The target is a DUF374 domain-containing protein from Campylobacterota: MKHFFRTVAKVILPPLLYVLMRIIWFSTSKKFHFISLVGEEQHVCVCWHGELFMSPQAYRKIHKTRPASAIISSHFDGSLIAGTLKLFHIRPLRGSTKKGARQVLLQAFKSIKAGEEVLITPDGPRGPRHSMSDGAVGIALKSGLPIFIMNFTAENYWQLKSWDRFVIPKPFSKVDFYLQSVSLEGMDFEEAKAYLSERMLEHTII

The starting design is a 77-residue minibinder: MSISFELWLVLWDIALESEELADEALFAALPRDFQEEYPGASQSDAIRYGLRLIEDNPEGADEEFVRRHGARLRALL

Structure prediction before any mutation:
């Protein structure tokens, strides 16, 4: 019985979440702050896991049809996010084996070589909140691509008690998106990790 | 543990060029994962791990592969 209800939830909940995300998107007033010029070249894209309610929507506002994929957990909550991102035409990358996390990193790099942008949440899927994973830094450095950082703040919002302090802007709130393109060129692993962490914390809800 | 850019690059090249060795090469390229299994490990330990990996697995690393990447790894010791 429990398996049936979990299976049905995996099919039904993503469209419901998508609809809720779209309703709140259209009800909010949005301002886009381009901290730096974000060019047309391919990027590796990053946002915090707690910002996934709005950041993929901003991405699709900026890049309506650009091929994109995202690193997603294989757990049940990752199935909800994966199904929802598919509705934004963002292809989920998921590990399905006992070595799944490293396998997903390889899939992400193959997607980059194929010309896709890859969305990474450096603190996901298990946190800690606002931590910068070694895998995210590794993909960013090896890609040689500029990094597109997406953050937002909101005038009024709900903040869940989850590990990621997931943020849902309230209807009719003002939402400020902070967008920047940065380069990791010439940095070693620890320098890049620190640099990305600093940039991603500048304009985020604490 | 921090790793140099050159070591990181070699291990990722191994992972991308050899499907059989990819998981283990990435394991060595990720300091947090590596030190979780080998507490107190240094960069030199990761280099030696990479050398053993390519030298002990001829199915995933032919003689030319071992010579090329082995030289790169030994240069970092």
């Amino acid at each position: 019985m429990k398996h049936f209800f979990r299976t049905v939830a995996k099919v039904i909940l993503p469209p419901l979440l998508y609809v809720l995300m779209r309703i709140i998107w259209f009800s909010t007033s949005k301002k886009f702050h381009f901290i730096s010029l974000v060019g047309e070249e391919q990027h590796v894209c990053v946002c915090w896991h707690g910002e996934l309610f709005m950041s993929p929507q901003a991405y699709r506002k900026i890049h309506k049809t650009r091929p994109a994929s995202a690193i997603i957990s294989s757990h049940f909550d990752g199935s909800l996010i994966a199904g929802t991102l598919k509705l934004f035409h963002i292809r989920p990358l998921r590990g399905s084996t006992k070595k799944g996390a490293r396998q997903v990193l390889l899939q992400a790099f193959k997607s980059i070589k194929a010309g896709e942008e890859v969305l990474i949440t450096p603190d996901g899927p298990r946190g800690p909140r606002h931590s910068m994973s070694d895998g995210a830094v590794g993909i960013a450095l090896k890609s040689g691509l500029p990094i597109f950082i997406m953050n937002f703040t909101a005038e009024n919002y709900w903040q869940l008690k989850s590990w990621d302090r997931f943020v849902i802007p309230k209807p009719f709130s003002k939402v400020d998106f902070y967008l920047q393109s940065v380069s990791l060129e010439g940095m070693d692993f620890e320098e890049a990790k620190a640099y990305l962490s600093e940039r991603m914390l500048e304009h985020t809800i604490i | 543990m921090s790793i140099s850019f050159e070591l990181w690059l070699v291990l990722w090249d191994i992972a991308l060029e050899s499907e059989e060795l990819a998981d283990e090469a990435l394991f060595a390229a990720l300091p947090r994962d590596f030190q979780e299994e080998y507490p107190g490990a240094s960069q030199s330990d990761a280099i030696r791990y990479g050398l053993r990996l390519i030298e002990d697995n001829p199915e995933g690393a032919d003689e030319e592969f071992v010579r090329r990447h082995g030289a790169r790894l030994r240069a970092l010791l």

The site on the target combines a hydrophobic helical surface (L105, L106, F109, G138, I139) with charged residues (R102, D134, K142) and nearby F189. Below, residues numbered 99 and up are the target's, and lower numbers are the binder's. All structures and outcomes are computed rather than measured, so real binding may differ.

## Trial 1: W12F

Can phenylalanine stand in for W12, which rests against F109, G138 and K142 from the binder's first helix? W12F is predicted to diminish binding. No reliable bound arrangement emerges, suggesting that this surface needs tryptophan's larger ring system.

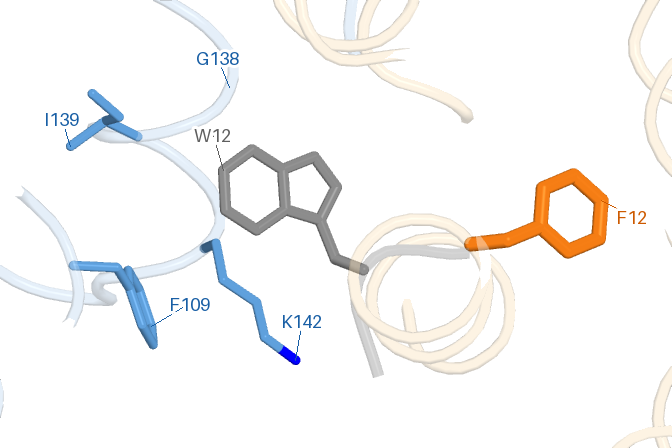
W12F is overlaid on the earlier pose, with the old side chain gray, the new one orange, and target residues F109, G138, I139 and K142 blue. Throughout, dashed lines are the polar contacts of just the one model drawn; the text counts only contacts that most of the models share.

## Trial 2: L26Y

In the binder's second helix, L26 lies against R102 and L106. What does tyrosine do here? The prediction is diminished binding, and the binder cannot be placed with confidence. A rigid aromatic ring may fit poorly in leucine's space.

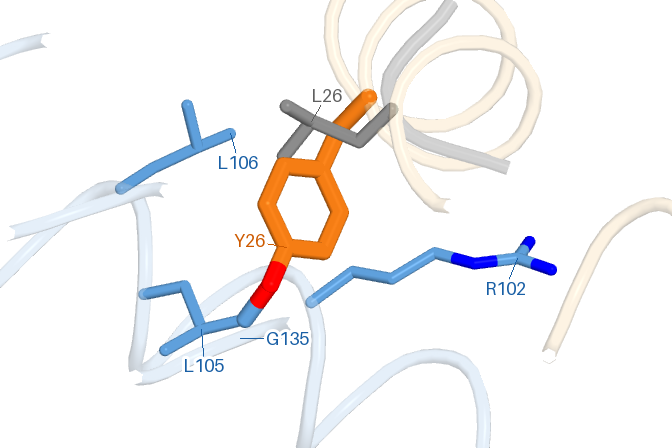
L26Y is shown with target residues R102, L105, L106 and G135.

## Trial 3: L9S and F27M

L9 in the first helix touches K142, while F27 in the second touches R102. What if they become serine and methionine? Together they are predicted to boost binding, and both are kept. S9 hydrogen-bonds to K142, M27 still meets R102, and W12 gains contact with I139. The hydrogen bond may help, but neither substitution is tested alone.

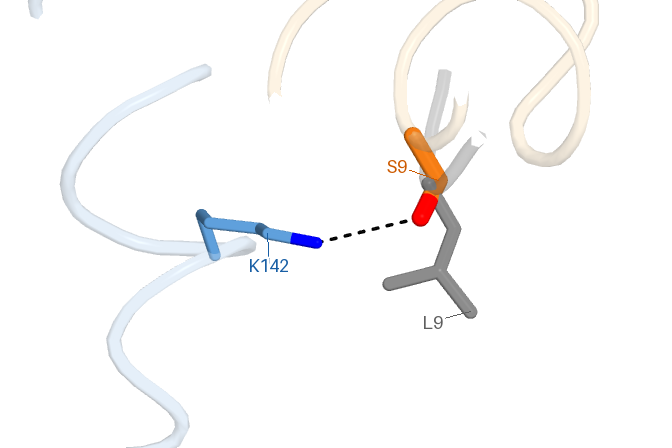
L9S appears beside the target's K142.

## Trial 4: S9Y

Would tyrosine, which also carries a hydroxyl, serve where S9 hydrogen-bonds to K142? S9Y is predicted to diminish binding, so serine stays. The ring leans on K142 without the hydrogen bond, and W12 loses F109. A small polar side chain seems the better partner for this lysine.

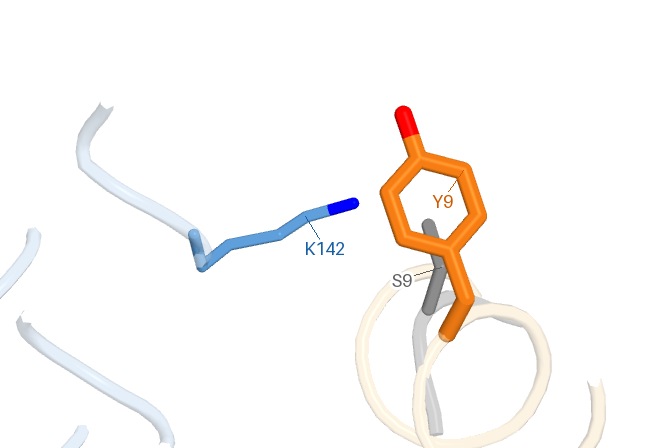
S9Y is drawn with the target's K142.

## Trial 5: L30N

From a binder loop, L30 contacts R102, L105 and D134. How does polar asparagine fare? It is predicted to boost binding and is carried forward. N30 only grazes R126, and D23 loses a backbone hydrogen bond with R102, but F5 now meets K142 and L16 meets K110. Removing a greasy side chain from between charged residues may be the advantage.

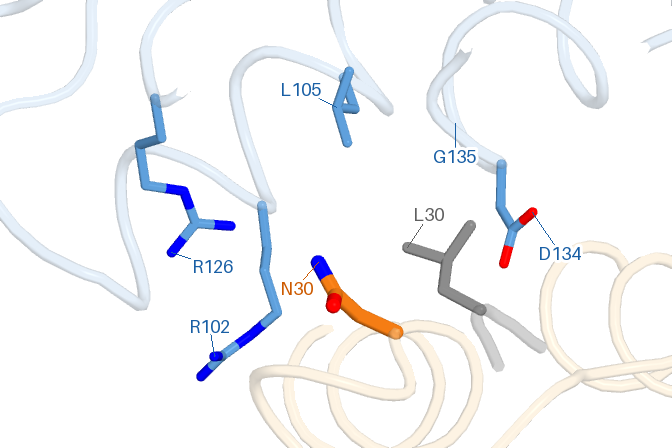
L30N is shown among target residues R102, L105, R126 and D134.

## Trial 6: D13W

D13, in the first helix, forms a salt bridge with K142. What happens with tryptophan there? Predicted binding diminishes sharply, leaving no dependable pose. Lost charge pairing and added bulk could both be responsible.

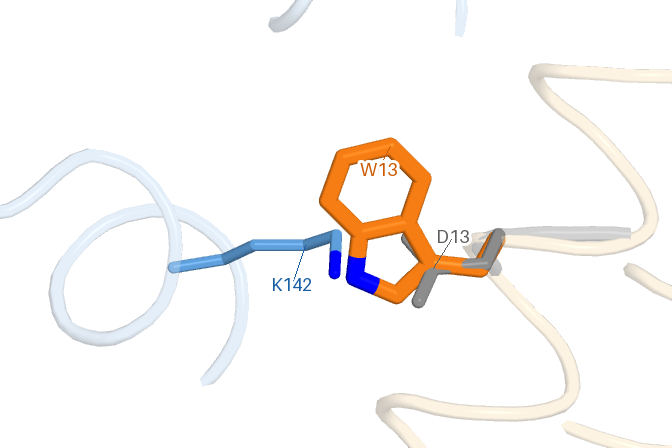
D13W is overlaid on the earlier pose beside the target's K142.

## Trial 7: M27I

Does it matter if M27, which lies against R102, becomes branched isoleucine? Predicted binding is about the same, and methionine stays. I27 keeps that contact, while S9 gains a backbone hydrogen bond with K142. Either medium-sized hydrophobic residue appears adequate beside the arginine.

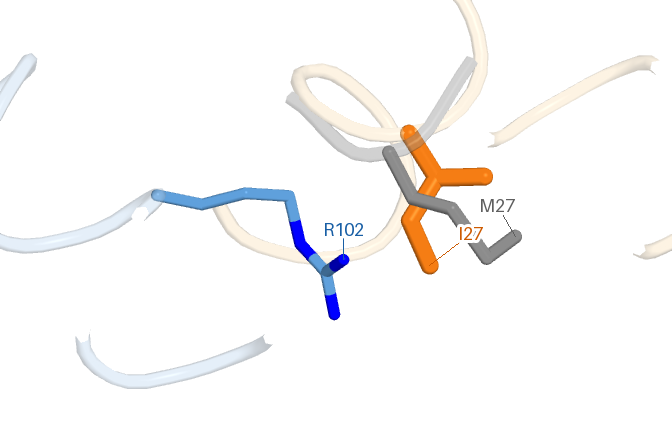
M27I appears next to the target's R102.

## Trial 8: W8T

W8 spreads from the first helix across G138, I139, K142 and F189. What follows when it shrinks to threonine? W8T is predicted to boost binding and joins the best design so far.

T8 scarcely reaches F189, but the binder shifts. I3 forms a backbone-to-backbone hydrogen bond with F189, and F5 trades its contacts with K142 and F189 for a backbone hydrogen bond with D188. Removing the bulky ring may permit these bonds, which apparently outweigh W12 losing L106 and E6 approaching the like-charged D188.

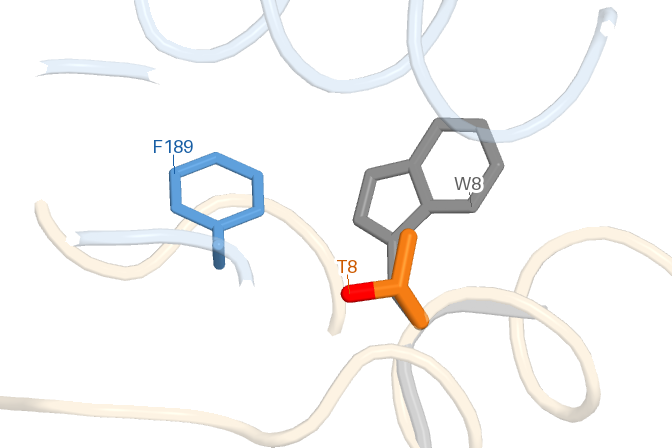
W8T is shown near the target's F189, with the old binder overlaid on the new pose.

## Trial 9: N30S

In the shifted pose, N30 rests against D134. How does the shorter serine compare? The predicted result is a boost in binding, so S30 is kept. It maintains the contact and adds a hydrogen bond to D134, while P31 loses touch with that residue. A compact hydroxyl group probably suits the aspartate at this distance.

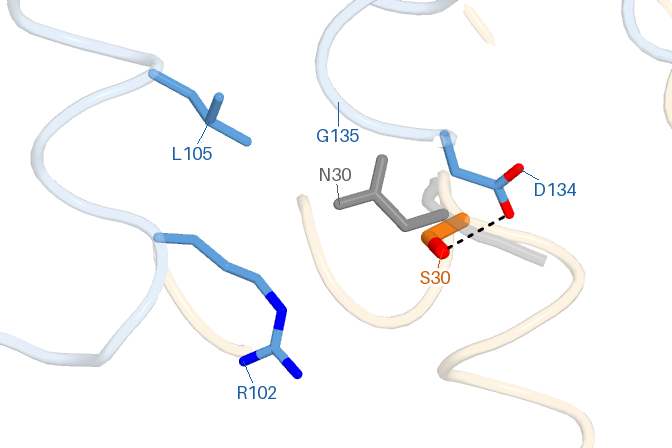
N30S is drawn with target residues R102, L105, D134 and G135.

## Trial 10: A15F

A15, in the first helix, only brushes L106. What does the longer reach of phenylalanine bring? It is predicted to diminish binding greatly. F15 meets R102 and L105, and E19 and A22 also contact R102, but the backbone hydrogen bonds from F5 to D188 and S9 to K142 disappear. The ring may wedge the helix out of position.

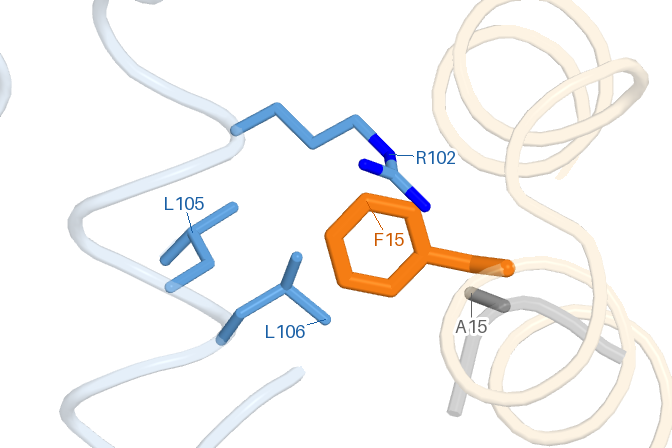
A15F appears with target residues R102, L105 and L106.

## Trial 11: D23E

In the second helix, D23 touches G100, forms a salt bridge with R102, and hydrogen-bonds to the backbone of A101 and R102. Does glutamate's extra carbon matter? Predicted binding hardly changes, and aspartate remains. E23 gives up the backbone bonds but keeps its packing and salt bridge with R102, suggesting that charge matters more than length here.

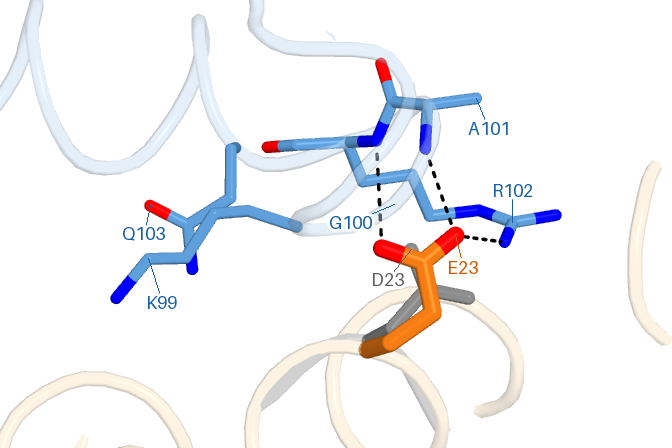
D23E is shown along target residues K99 to Q103.

## Trial 12: I3T and D33E

I3, in the binder's opening loop, both packs against F189 and bonds to its backbone, while D33 in the third helix pairs with R102. What do threonine and glutamate do in their places? The pair is predicted to diminish binding. The backbone bond and salt bridge survive, but T3 loses the packing, and D23 loses G100 and its bonds to the target backbone. Either substitution could be the cause.

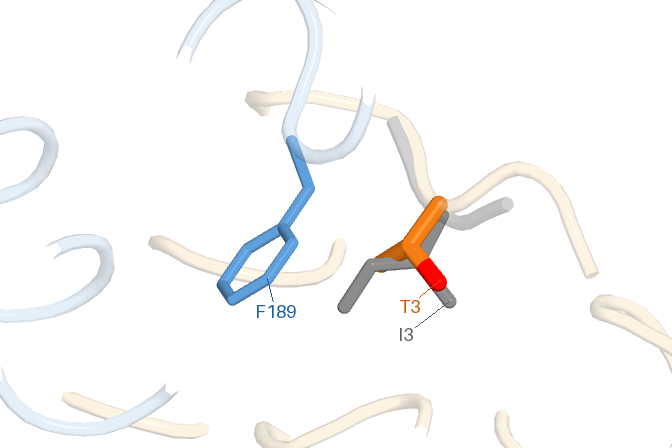
I3T appears beside the target's F189.

## Trial 13: F5Y

F5, early in the first helix, touches L141 and makes a backbone hydrogen bond with D188. What does tyrosine's added hydroxyl change? Binding is predicted to hold roughly steady, and F5 stays. Y5 preserves both interactions, presumably because neither depends on the ring's tip.

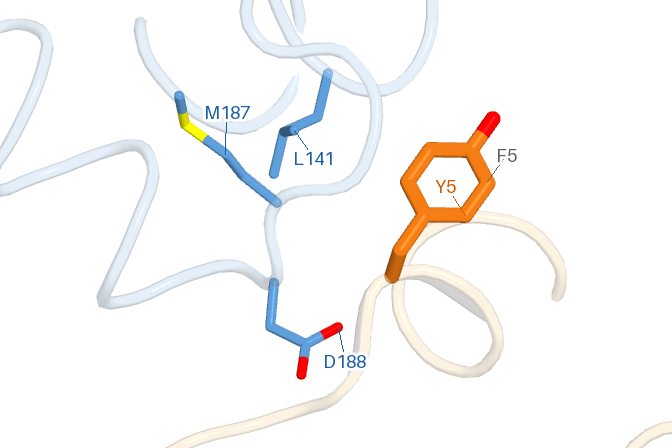
F5Y is drawn with target residues L141, M187 and D188.

## Trial 14: S30R

S30 hydrogen-bonds to the acidic D134. How does positively charged arginine do there? S30R is predicted to diminish binding substantially. R30 contacts L105 and D134 but sits close to the positive R102, and both S9 and D23 lose backbone hydrogen bonding with the target. Repulsion and crowding are the likely costs.

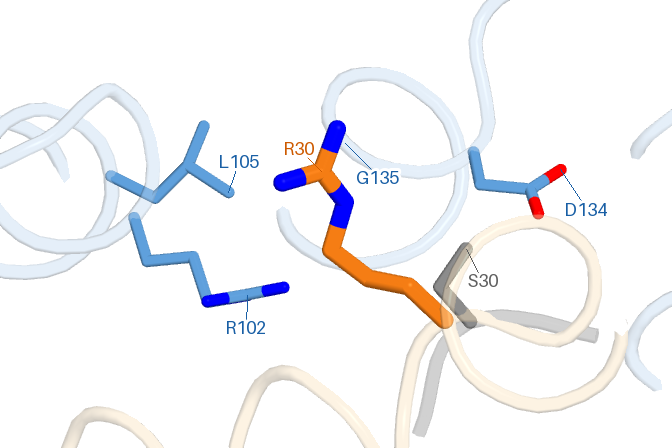
S30R is shown among target residues R102, L105, D134 and G135.

## Trial 15: L16E and D33A

L16 covers L106 and F109 from the first helix, and D33 forms a salt bridge with R102. What if L16 becomes glutamate and D33 alanine? Predicted binding falls steeply. E16 keeps F109 and pairs with K113 but leaves L106, while A33 hardly reaches R102 or D134. A charge on the hydrophobic patch and the missing R102 bridge may both contribute, and this trial cannot separate them.

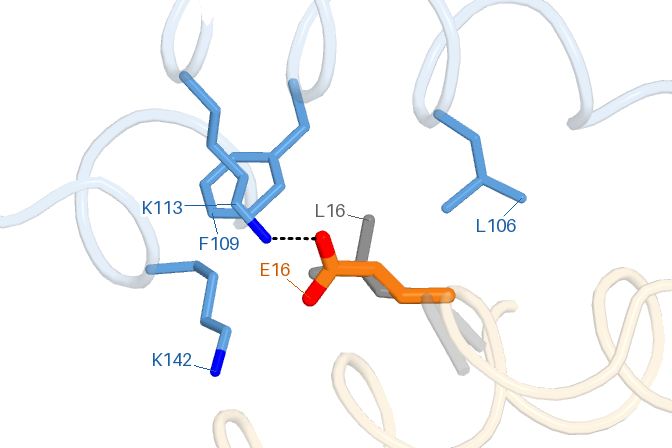
L16E appears with target residues L106, F109, K113 and K142.

## Trial 16: L26G

L26 now nestles against R102, L105 and L106. Can glycine take its place? The substitution is predicted to diminish binding severely, with no trustworthy pose. Glycine removes the hydrophobic side chain and may also loosen the helix. Taken with L26Y, this suggests a space sized for leucine.

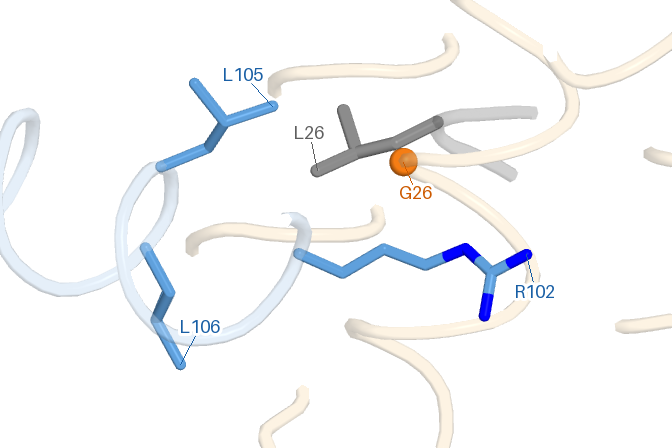
L26G is drawn with target residues R102, L105 and L106.

## Trial 17: P31F

P31 begins the third helix and touches F189. How does phenylalanine fare against that aromatic neighbour? Binding is predicted to diminish markedly, and the binder's placement becomes uncertain. Proline may shape the turn into the helix, or the larger ring may lack room.

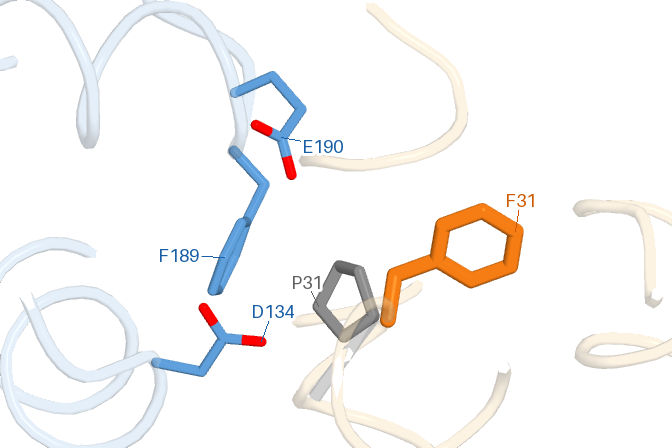
P31F is overlaid on the earlier pose near target residues D134, F189 and E190.

## Trial 18: A29I

At the end of the second helix, A29 just skims F189. What does the larger isoleucine do? A29I is predicted to diminish binding strongly. I29 still only skims F189, while W12 gains a hydrogen bond to the G138 backbone and S9 loses its backbone bond with K142. These contacts do not explain so large an effect.

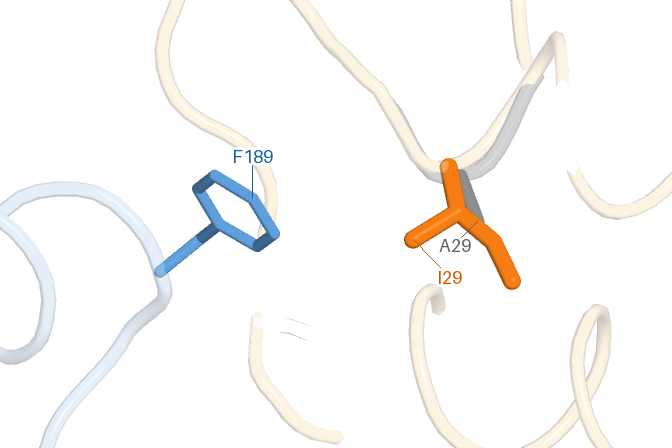
A29I appears near the target's F189.

## What this target wants

The best design overall carries W8T, L9S, F27M and L30S: MSISFELTSVLWDIALESEELADEALMAASPRDFQEEYPGASQSDAIRYGLRLIEDNPEGADEEFVRRHGARLRALL

It is predicted to bind far better than the start, with a confidently modelled interface.

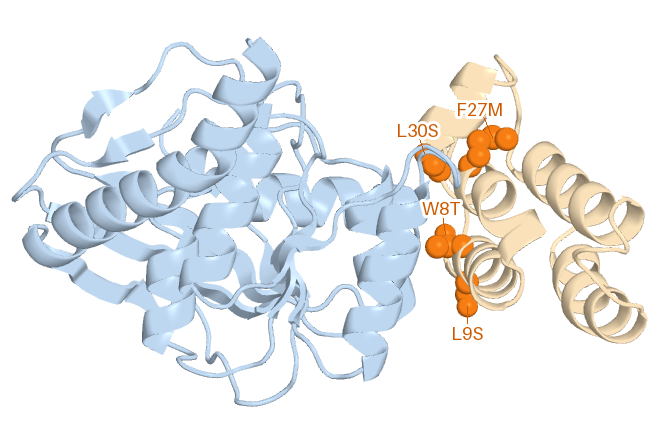
The final complex shows the target in pale blue and the binder in pale orange, with side chains that differ from the start as orange spheres.

The predictions favor a hydrophobic center, with the binder's W12 and L26, probably helped by L16, covering the target's L105, L106, F109 and I139. Around it, they favor acids facing the target's positive charges: D13 for K142, and D23 and D33 for R102. Serine is the best of the residues tried at binder positions 9 and 30, where it hydrogen-bonds to K142 and D134. Threonine is preferred to tryptophan at position 8, apparently letting I3 and F5 make backbone hydrogen bonds with F189 and D188.

The predictions tolerate tyrosine at binder position 5, glutamate at 23 and isoleucine at 27. They argue against shrinking W12 or L26, placing a positive charge beside the target's R102, and adding bulk at positions 9, 13, 15, 26, 29, 30 or 31, even where the larger side chain makes new contacts.